# Side-chain swaps in a minibinder against a bacterial Vgr OB-fold protein

The target is a bacterial Gp5/Type VI secretion system Vgr protein OB-fold domain-containing protein: MTAALFDSVSRIARHEAAARSIAAIGVVVDVFDGTAEPPDHSVTVELRETGLVLPRVPIAVSALGHAATPGAGDLVVVVFADGDINAPVVIGSLYHADLAPPEHGDGDVVFALPAGAQDPAFRAVLRGGDPALTITMGAVELTADDTKLRVKSGDAEATVDSAGGGRIELTIGDASLTVTGRGDIAFKTSGKLSLQATDIEIKGDGAVTISAPQVKVN

The starting minibinder has 87 residues: MFFSKYPYTPEEERKARAFARLLVEYLEKKVENDEPLNFREVYLYAVEKLGREEIYYYLFWQGQQVYLESGKSKRKLLDFYREYLAQ

The predicted pose of the binder on its target:
């Protein structure tokens, strides 16, 4: 009994010591990305507790096919494979008081770049509702849901909408081009409509109507 | 880790020895002046003097292990790089 109890305590102590070495928090010192030779996806990390500098630590990704490197000064979580300090992997980055997360709703998936910016240059939002996708970059906005795709840049807008039998529309101010599910095609402008081609053919099975204060024919 | 443990090529051997020489020079001053050692500063100095692609990262990492195992002895760390160069 005494020998068995001693063995049990010794085994617990060894387990506790191994567990204490499995993870650490660090600060990114240097970044090795896809512009390196050869291309890389790793960081050099200074561990906060020990001051140990782990060079060229690989960064785990949730699935192969994307790359996202932390920046210098970022706070990261490092794990050690099998508790081996020679086998570090960065598994994620941390927001903190000096690097806030982007605004996000409950259940949203948000990407905003650069990280921590109050007015990010790029923002993408995935939602389980309407609109299901929103992407903004300065004046450019793209939105999509299960019926409508919309792209806007300033006053310029393009939409593809399945509602109401379908509608495709390009607009800038008073100028527009529309195609409807009823088969109507319309060009509208308060300015100039110009057509230029090697050949222009205009045919109406019912009628062709031309109405203007002035019609000039060669 | 994603860096070579051994200088399998003449180029890798050149990098390893250049790095060790830099560390000996740096550490001699730290030991002589009894100045504190900060590995972030060592790393950034090596980047400045050699360039990040010219650092022999495994040898930098091994040095940190020697430093910790010796009870944070600057002298033992200096001796580690000197012994590497003596080979």
């Amino acid at each position: 009994m005494t020998a068995a109890l001693f063995d049990s305590v010794s085994r617990i102590a060894r387990h506790e010591a191994a567990a204490r070495s499995i993870a650490a928090i660090g600060v990114v010192v240097d970044v090795f990305d896809g512009t390196a030779e050869p291309p890389d996806h790793s960081v050099t990390v200074e561990l906060r507790e020990t001051g140990l500098v782990l060079p060229r630590v690989p960064i785990a990704v949730s699935a192969l096919g994307h790359a996202a490197t932390p920046g210098a000064g970022d706070l990261v979580v490092v794990v050690f494979a099998d508790g081996d300090i020679n086998a570090p992997v960065v598994i994620g980055s941390l927001y903190h008081a000096d690097l806030a997360p982007p605004e996000h709703g409950d259940g949203d998936v948000v990407f905003a770049l650069p990280a921590g910016a109050q007015d990010p240059a790029f923002r993408a939002v995935l939602r389980g509702g309407d609109p299901a996708l929103t992407i903004t970059m300065g004046a450019v906005e793209l939105t999509a849901d299960d019926t409508k795709l919309r792209v806007k840049s300033g006053d310029a807008e393009a939409t593809v909408d399945s509602a109401g039998g379908g509608r495709i529309e390009l607009t800038i101010g008073d100028a527009s081009l529309t195609v409807t599910g009823r088969g109507d095609i319309a060009f509208k402008t308060s300015g100039k409509l110009s057509l230029q081609a090697t050949d222009i053919e205009i045919k109406g099975d019912g009628a062709v109507t031309i109405s203007a204060p002035q019609v000039k024919v060669n | 880790m994603f860096f070579s443990k051994y200088p399998y090529t003449p180029e890798e051997e050149r990098k390893a020895r250049a790095f060790a020489r830099l560390l000996v020079e740096y550490l001699e001053k730290k030991v002589e002046n009894d100045e504190p050692l900060n590995f972030r500063e060592v790393y950034l100095y090596a980047v400045e003097k050699l360039g990040r692609e010219e650092i022999y990262y495994y040898l930098f990492w091994q040095g940190q292990q020697v430093y910790l195992e010796s009870g944070k002895s600057k002298r033992k760390l200096l001796d580690f790089y000197r012994e590497y160069l003596a080979q």

The site spans target strands carrying V29, D30, F32, T44, E46 and L52 to L54, and target loops carrying P55 to P58 and I85 to A87. The binder meets it mainly with helices 2 and 3, the loop between them and its N-terminus. All structures and binding effects here are model predictions, not experimental findings.

Each design is made from the running best and compared with it. Residues belong to the binder unless marked as the target's.

## Design 1: Y43->L

What happens when leucine replaces this helix 2 tyrosine?

Prediction: The calculation disfavors the swap. Y43 lies against target V29, D30 and T44 and hydrogen-bonds to the latter two. Leucine is shorter and has no hydroxyl, which may explain why the model cannot place the variant reliably.

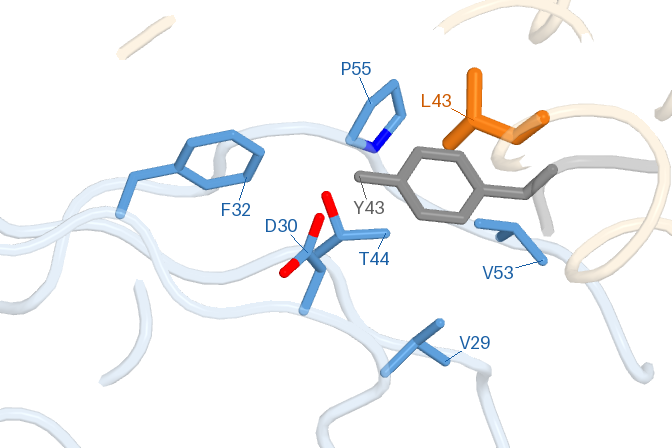
Y43->L near target V29, D30 and T44, with the old side chain gray, the new one orange and target residues blue. The close-ups each come from a single predicted structure, whose polar contacts are dashed; the discussion ignores those that don't recur across predictions.

## Design 2: E53->D and Q64->D

How does the binder fare with aspartate at both loop position 53 and helix 3 position 64?

Prediction: It comes out far behind, with no dependable pose. E53 only grazes target E37 and R56, whereas Q64 rests on target V53 and hydrogen-bonds to its backbone. Aspartate may be too short to do the same, but this pair alone cannot assign blame.

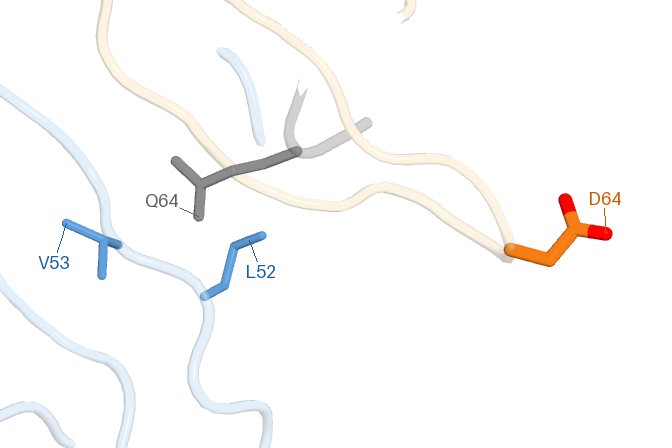
Q64->D beside target L52 and V53, overlaid on the earlier pose.

## Design 3: E53->D

What does E53->D do alone?

Prediction: This design comes out ahead and becomes the running best. D53 turns a glancing contact into a salt bridge with target R56, perhaps because the shorter chain positions the charge better. F2 gains contact with target A87, F39 with target L52, and F3 forms a backbone hydrogen bond with target N86, while W61 loses target I85. The result points to Q64->D as the liability in design 2.

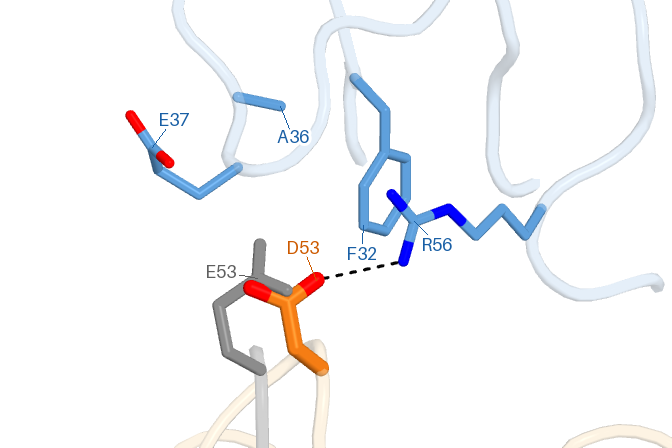
E53->D with target F32, A36, E37 and R56.

## Design 4: F60->Y

Does a hydroxyl on this helix 3 ring make a difference?

Prediction: By the model, binding becomes much less likely. F60 sits against target V53 and P55, both nonpolar, and the tyrosine variant has no trustworthy placement. Burying a hydroxyl without a partner is a plausible cost.

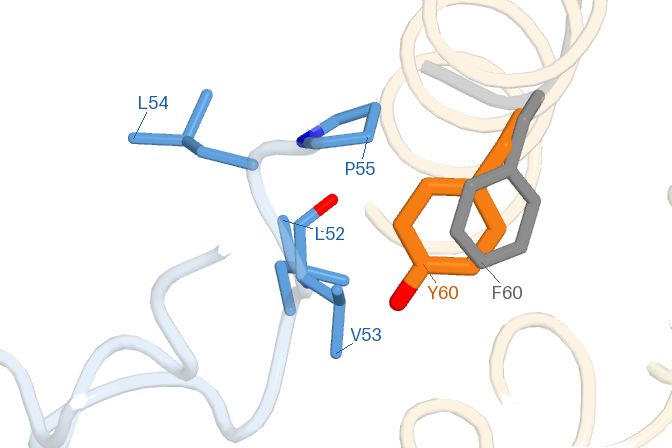
F60->Y overlaid on the earlier pose, near target V53 and P55.

## Design 5: Q65->V

How does valine compare with glutamine at this helix 3 position?

Prediction: Valine is strongly disfavored, and the bound arrangement becomes uncertain. In the running best, Q65 leans on target I85. Although valine is more hydrophobic, it may not reach as far, and its branched beta carbon suits helices poorly.

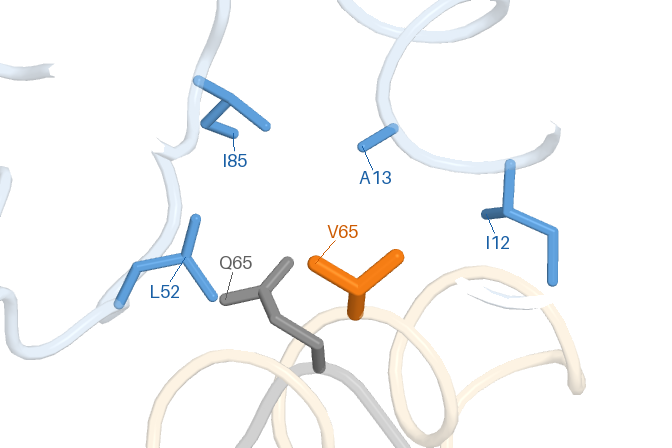
Q65->V with target I12, A13, L52 and I85.

## Design 6: F60->D and Q62->N

What follows from shortening these two helix 3 side chains?

Prediction: The design falls far behind and finds no clear pose. F60 covers target V53 and P55, while Q62 has no lasting target contact. Putting a charge on that nonpolar patch is the likelier cause, though neither swap is tested alone.

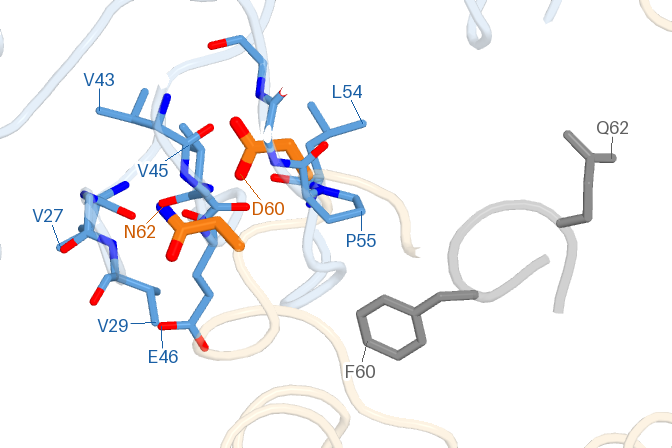
F60->D and Q62->N on the earlier pose, with target residues including L54, P55 and R56.

## Design 7: L44->Y

How does an aromatic ring fare at this helix 2 position?

Prediction: The calculation heavily disfavors it. L44 only brushes target V29 in the running best, so that contact hardly explains the size of the drop. Tyrosine might crowd the interface, but there is no reliable pose to confirm this.

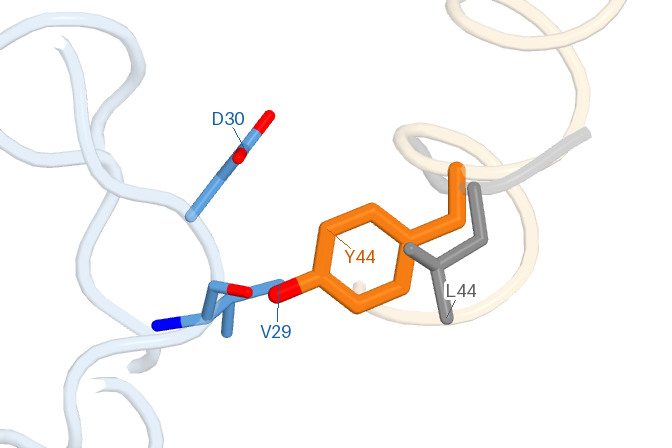
L44->Y beside target V29 and D30, superimposed on the earlier pose.

## Design 8: Y57->W and Q64->F

What is the effect of enlarging these two helix 3 residues?

Prediction: The model rates binding much less likely and cannot settle on a complex. Y57 lies against target P55 and R56, and Q64 against target L52 and V53. Phenylalanine cannot keep Q64's hydrogen bond to the target backbone, and either larger ring might fit badly.

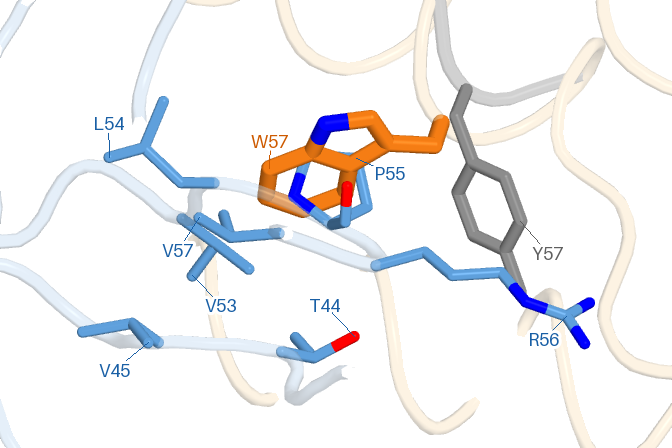
Y57->W on the earlier pose, near target P55, R56 and V57.

## Design 9: E69->K

Does reversing this charge on helix 3 matter?

Prediction: The swap is favored and joins D53 in the running best. Neither glutamate nor lysine holds a steady target contact here, so contacts do not explain the gain. A change in overall charge or in interactions within the binder is possible.

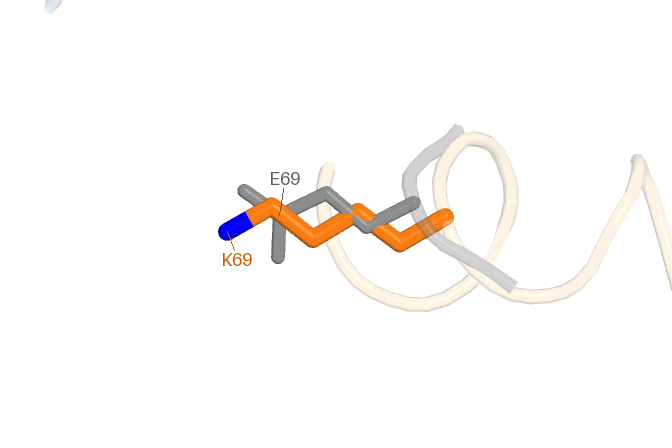
E69->K, with no target residue close enough to draw.

## Design 10: R52->E and D53->E

What if both of these loop residues become glutamate?

Prediction: The pair lands far behind, without a credible pose. R52 forms a salt bridge with target D30 and rests on target F32, so glutamate probably replaces attraction with repulsion. D53 no longer has a steady contact in the running best, but undoing that earlier swap may also contribute.

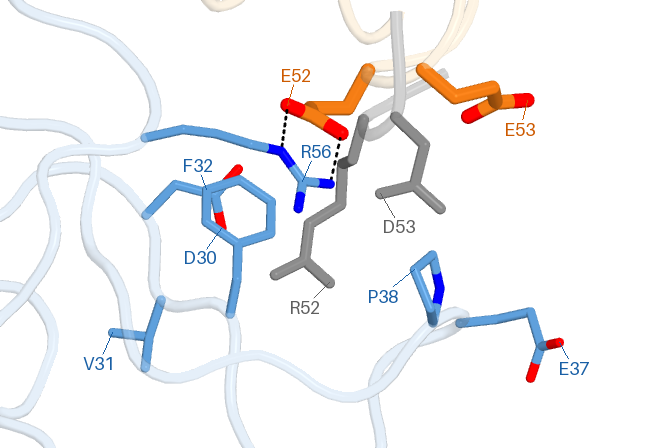
R52->E and D53->E near target D30, F32, E37 and R56.

## Design 11: V47->K and S73->N

How do a lysine on helix 2 and an asparagine in a loop change the ranking?

Prediction: The binder is more likely to bind, by the model, and both swaps enter the running best. V47 scarcely reaches target D30, whereas the longer K47 lies against it and forms a salt bridge. Position 73 has no steady contact before or after, and F3 loses its packing with target L54, P55 and N86. The salt bridge is the most plausible source of the gain, though it is not isolated.

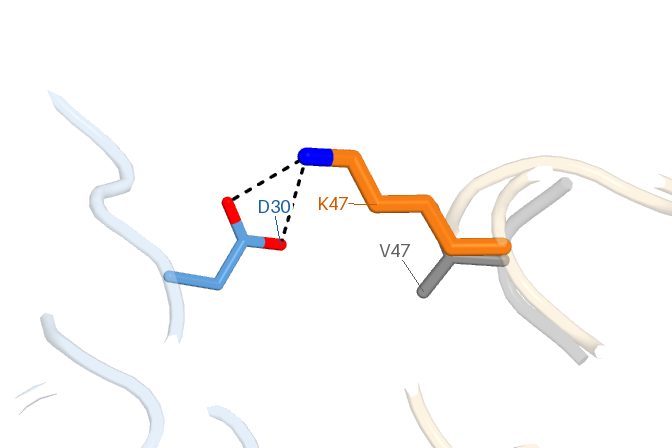
V47->K beside target D30.

## Design 12: R52->L

What does a nonpolar residue do at this loop position?

Prediction: It comes out far behind. Leucine keeps the contact with target F32 but loses the salt bridge to target D30 and the hydrogen bond to the backbone of target V31. K47 also stops packing against target D30, and Y57 against target F32, although F3 regains target N86. Together with design 10, this suggests that arginine's charged, hydrogen-bonding tip matters here.

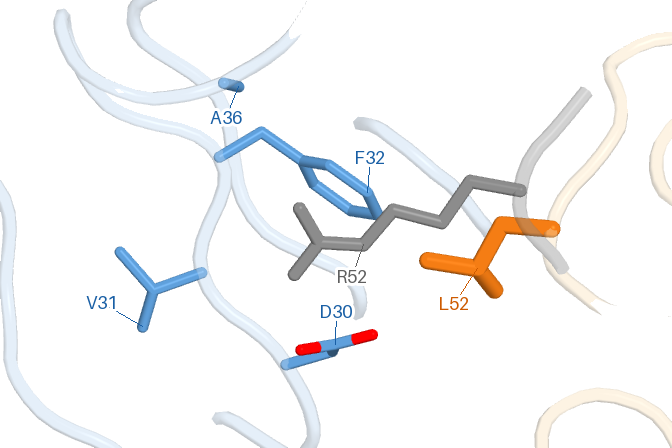
R52->L with target D30, V31, F32 and A36.

## Design 13: I55->V

What comes of trimming one carbon from this helix 3 residue?

Prediction: The calculation is essentially indifferent, and the running best keeps I55. Neither side chain steadily engages the target, and their similar branched, nonpolar shapes probably serve the binder equally well.

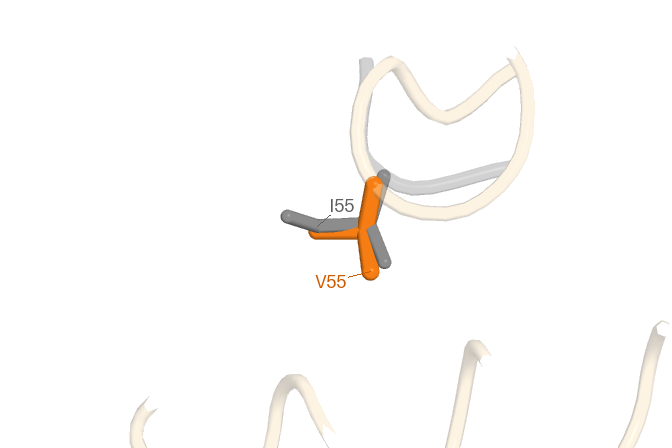
I55->V, with no target residue within drawing range.

## Design 14: Y57->D

How does a small acid compare with this helix 3 tyrosine?

Prediction: The two come out about level, so Y57 stays. Tyrosine touches target F32, P55 and R56; aspartate gives up the first, keeps the others and adds a salt bridge to target R56. Meanwhile, E54 loses its own bridge to that arginine. W61 gains target P55, and L68 gains target L52 as F39 loses it. These exchanges may simply cancel.

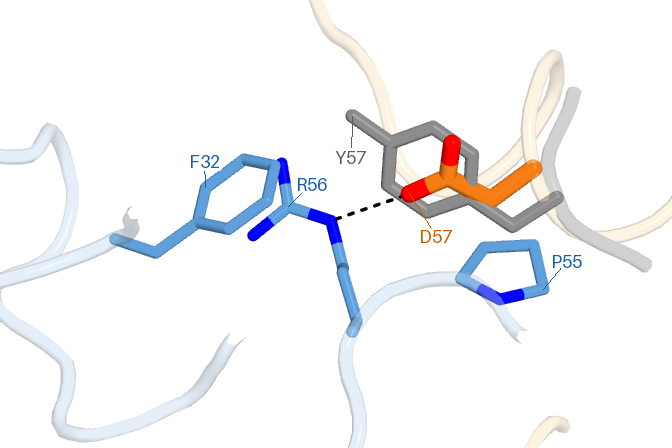
Y57->D with target F32, P55 and R56.

## Design 15: R40->G and L44->K

What happens when helix 2 takes a glycine and, one turn later, a lysine?

Prediction: The model disfavors the combination. R40 lies across target V29 and E46, forming a salt bridge with the latter, while glycine only skims target E46 and V53. K44 loses the contact L44 makes with target V29. Either loss could matter, as could glycine's tendency to loosen helices.

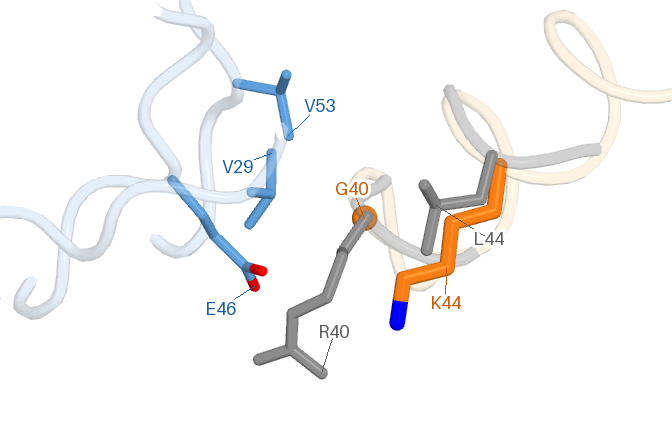
R40->G and L44->K near target V29, E46 and V53.

## Design 16: K47->H

How does histidine compare with lysine on helix 2?

Prediction: Histidine comes out behind. Shorter and mostly neutral, it makes only faint contact with target D30 and loses the salt bridge, supporting the case for a long cation here. L44 also loses target V29. W61 trades its packing with target I85 for a hydrogen bond to that residue's backbone, Q62 takes over its bond to target N86, and L68 gains target L52.

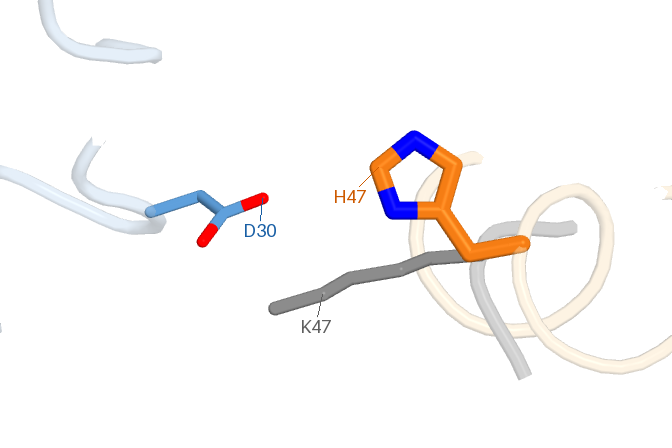
K47->H beside target D30.

## Design 17: Q64->W

What does tryptophan do at this helix 3 position?

Prediction: Modelled binding becomes far less likely, and no convincing pose emerges. Q64 fits against target L52 and V53 while hydrogen-bonding to the latter's backbone. The bulky indole probably cannot reproduce that geometry.

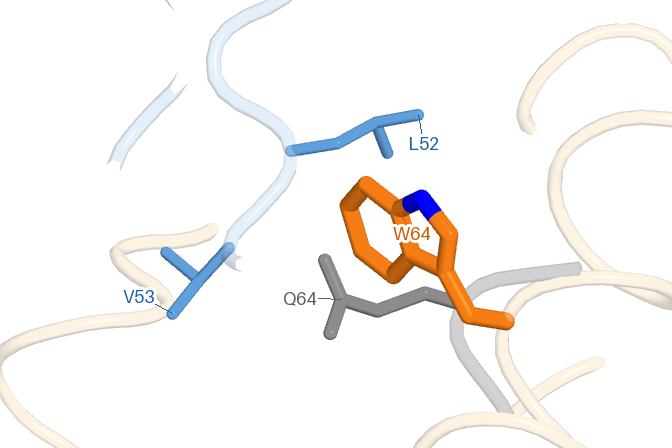
Q64->W overlaid on the earlier pose, beside target L52 and V53.

## Design 18: Q64->M

How does methionine, which is close to glutamine in size, fare in the same place?

Prediction: It too is strongly disfavored, with its placement unresolved. Methionine could in principle cover target L52 and V53, but it has no amide for the backbone hydrogen bond. A need for that amide at glutamine's reach would also fit the designs carrying aspartate, phenylalanine and tryptophan here.

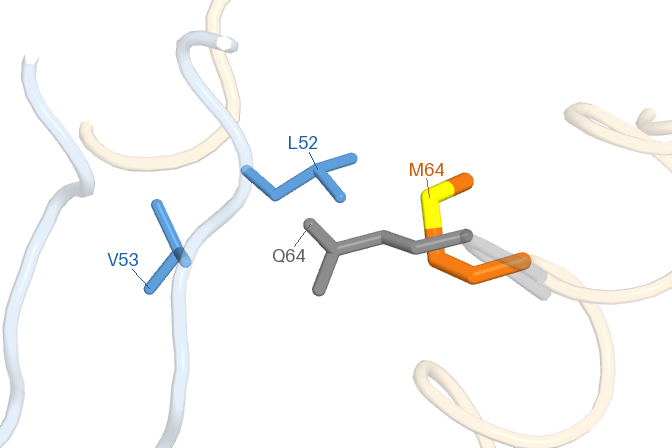
Q64->M superimposed on the earlier pose, with target L52 and V53.

## What this target wants from a binder

Design 11 is the overall best, carrying E53->D, E69->K, V47->K and S73->N, and it comes out far ahead of the start in the prediction.

Its sequence is: MFFSKYPYTPEEERKARAFARLLVEYLEKKVENDEPLNFREVYLYAKEKLGRDEIYYYLFWQGQQVYLKSGKNKRKLLDFYREYLAQ

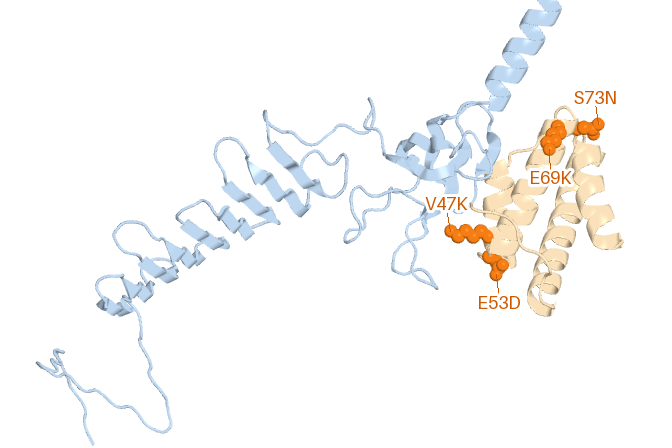
The final complex, with the target pale blue, the binder pale orange and side chains that differ from the start as orange spheres.

The predictions favor long, positive side chains facing the target's acids: K47 and R52 at target D30 and, less certainly, R40 at target E46. They also favor well-placed hydrogen bonds, from Y43 to target D30 and T44 and from Q64 to the backbone of target V53.

The target's nonpolar stretch from L52 to L54 is covered by F39, F60 and W61. Of these, only position 60 is varied, and phenylalanine is preferred there. Nearby, the model favors leucine at 44 against target V29 and glutamine at 65 against target I85. Position 57 accepts tyrosine or aspartate beside target R56. D53 and K69 are favored as well, although neither holds a steady contact in the final complex.

By these predictions, the changes to avoid are removing positive charge near target D30, adding polarity at 60, putting a bulky ring at 44, and trading Y43, Q64 or Q65 for a side chain that is merely more hydrophobic.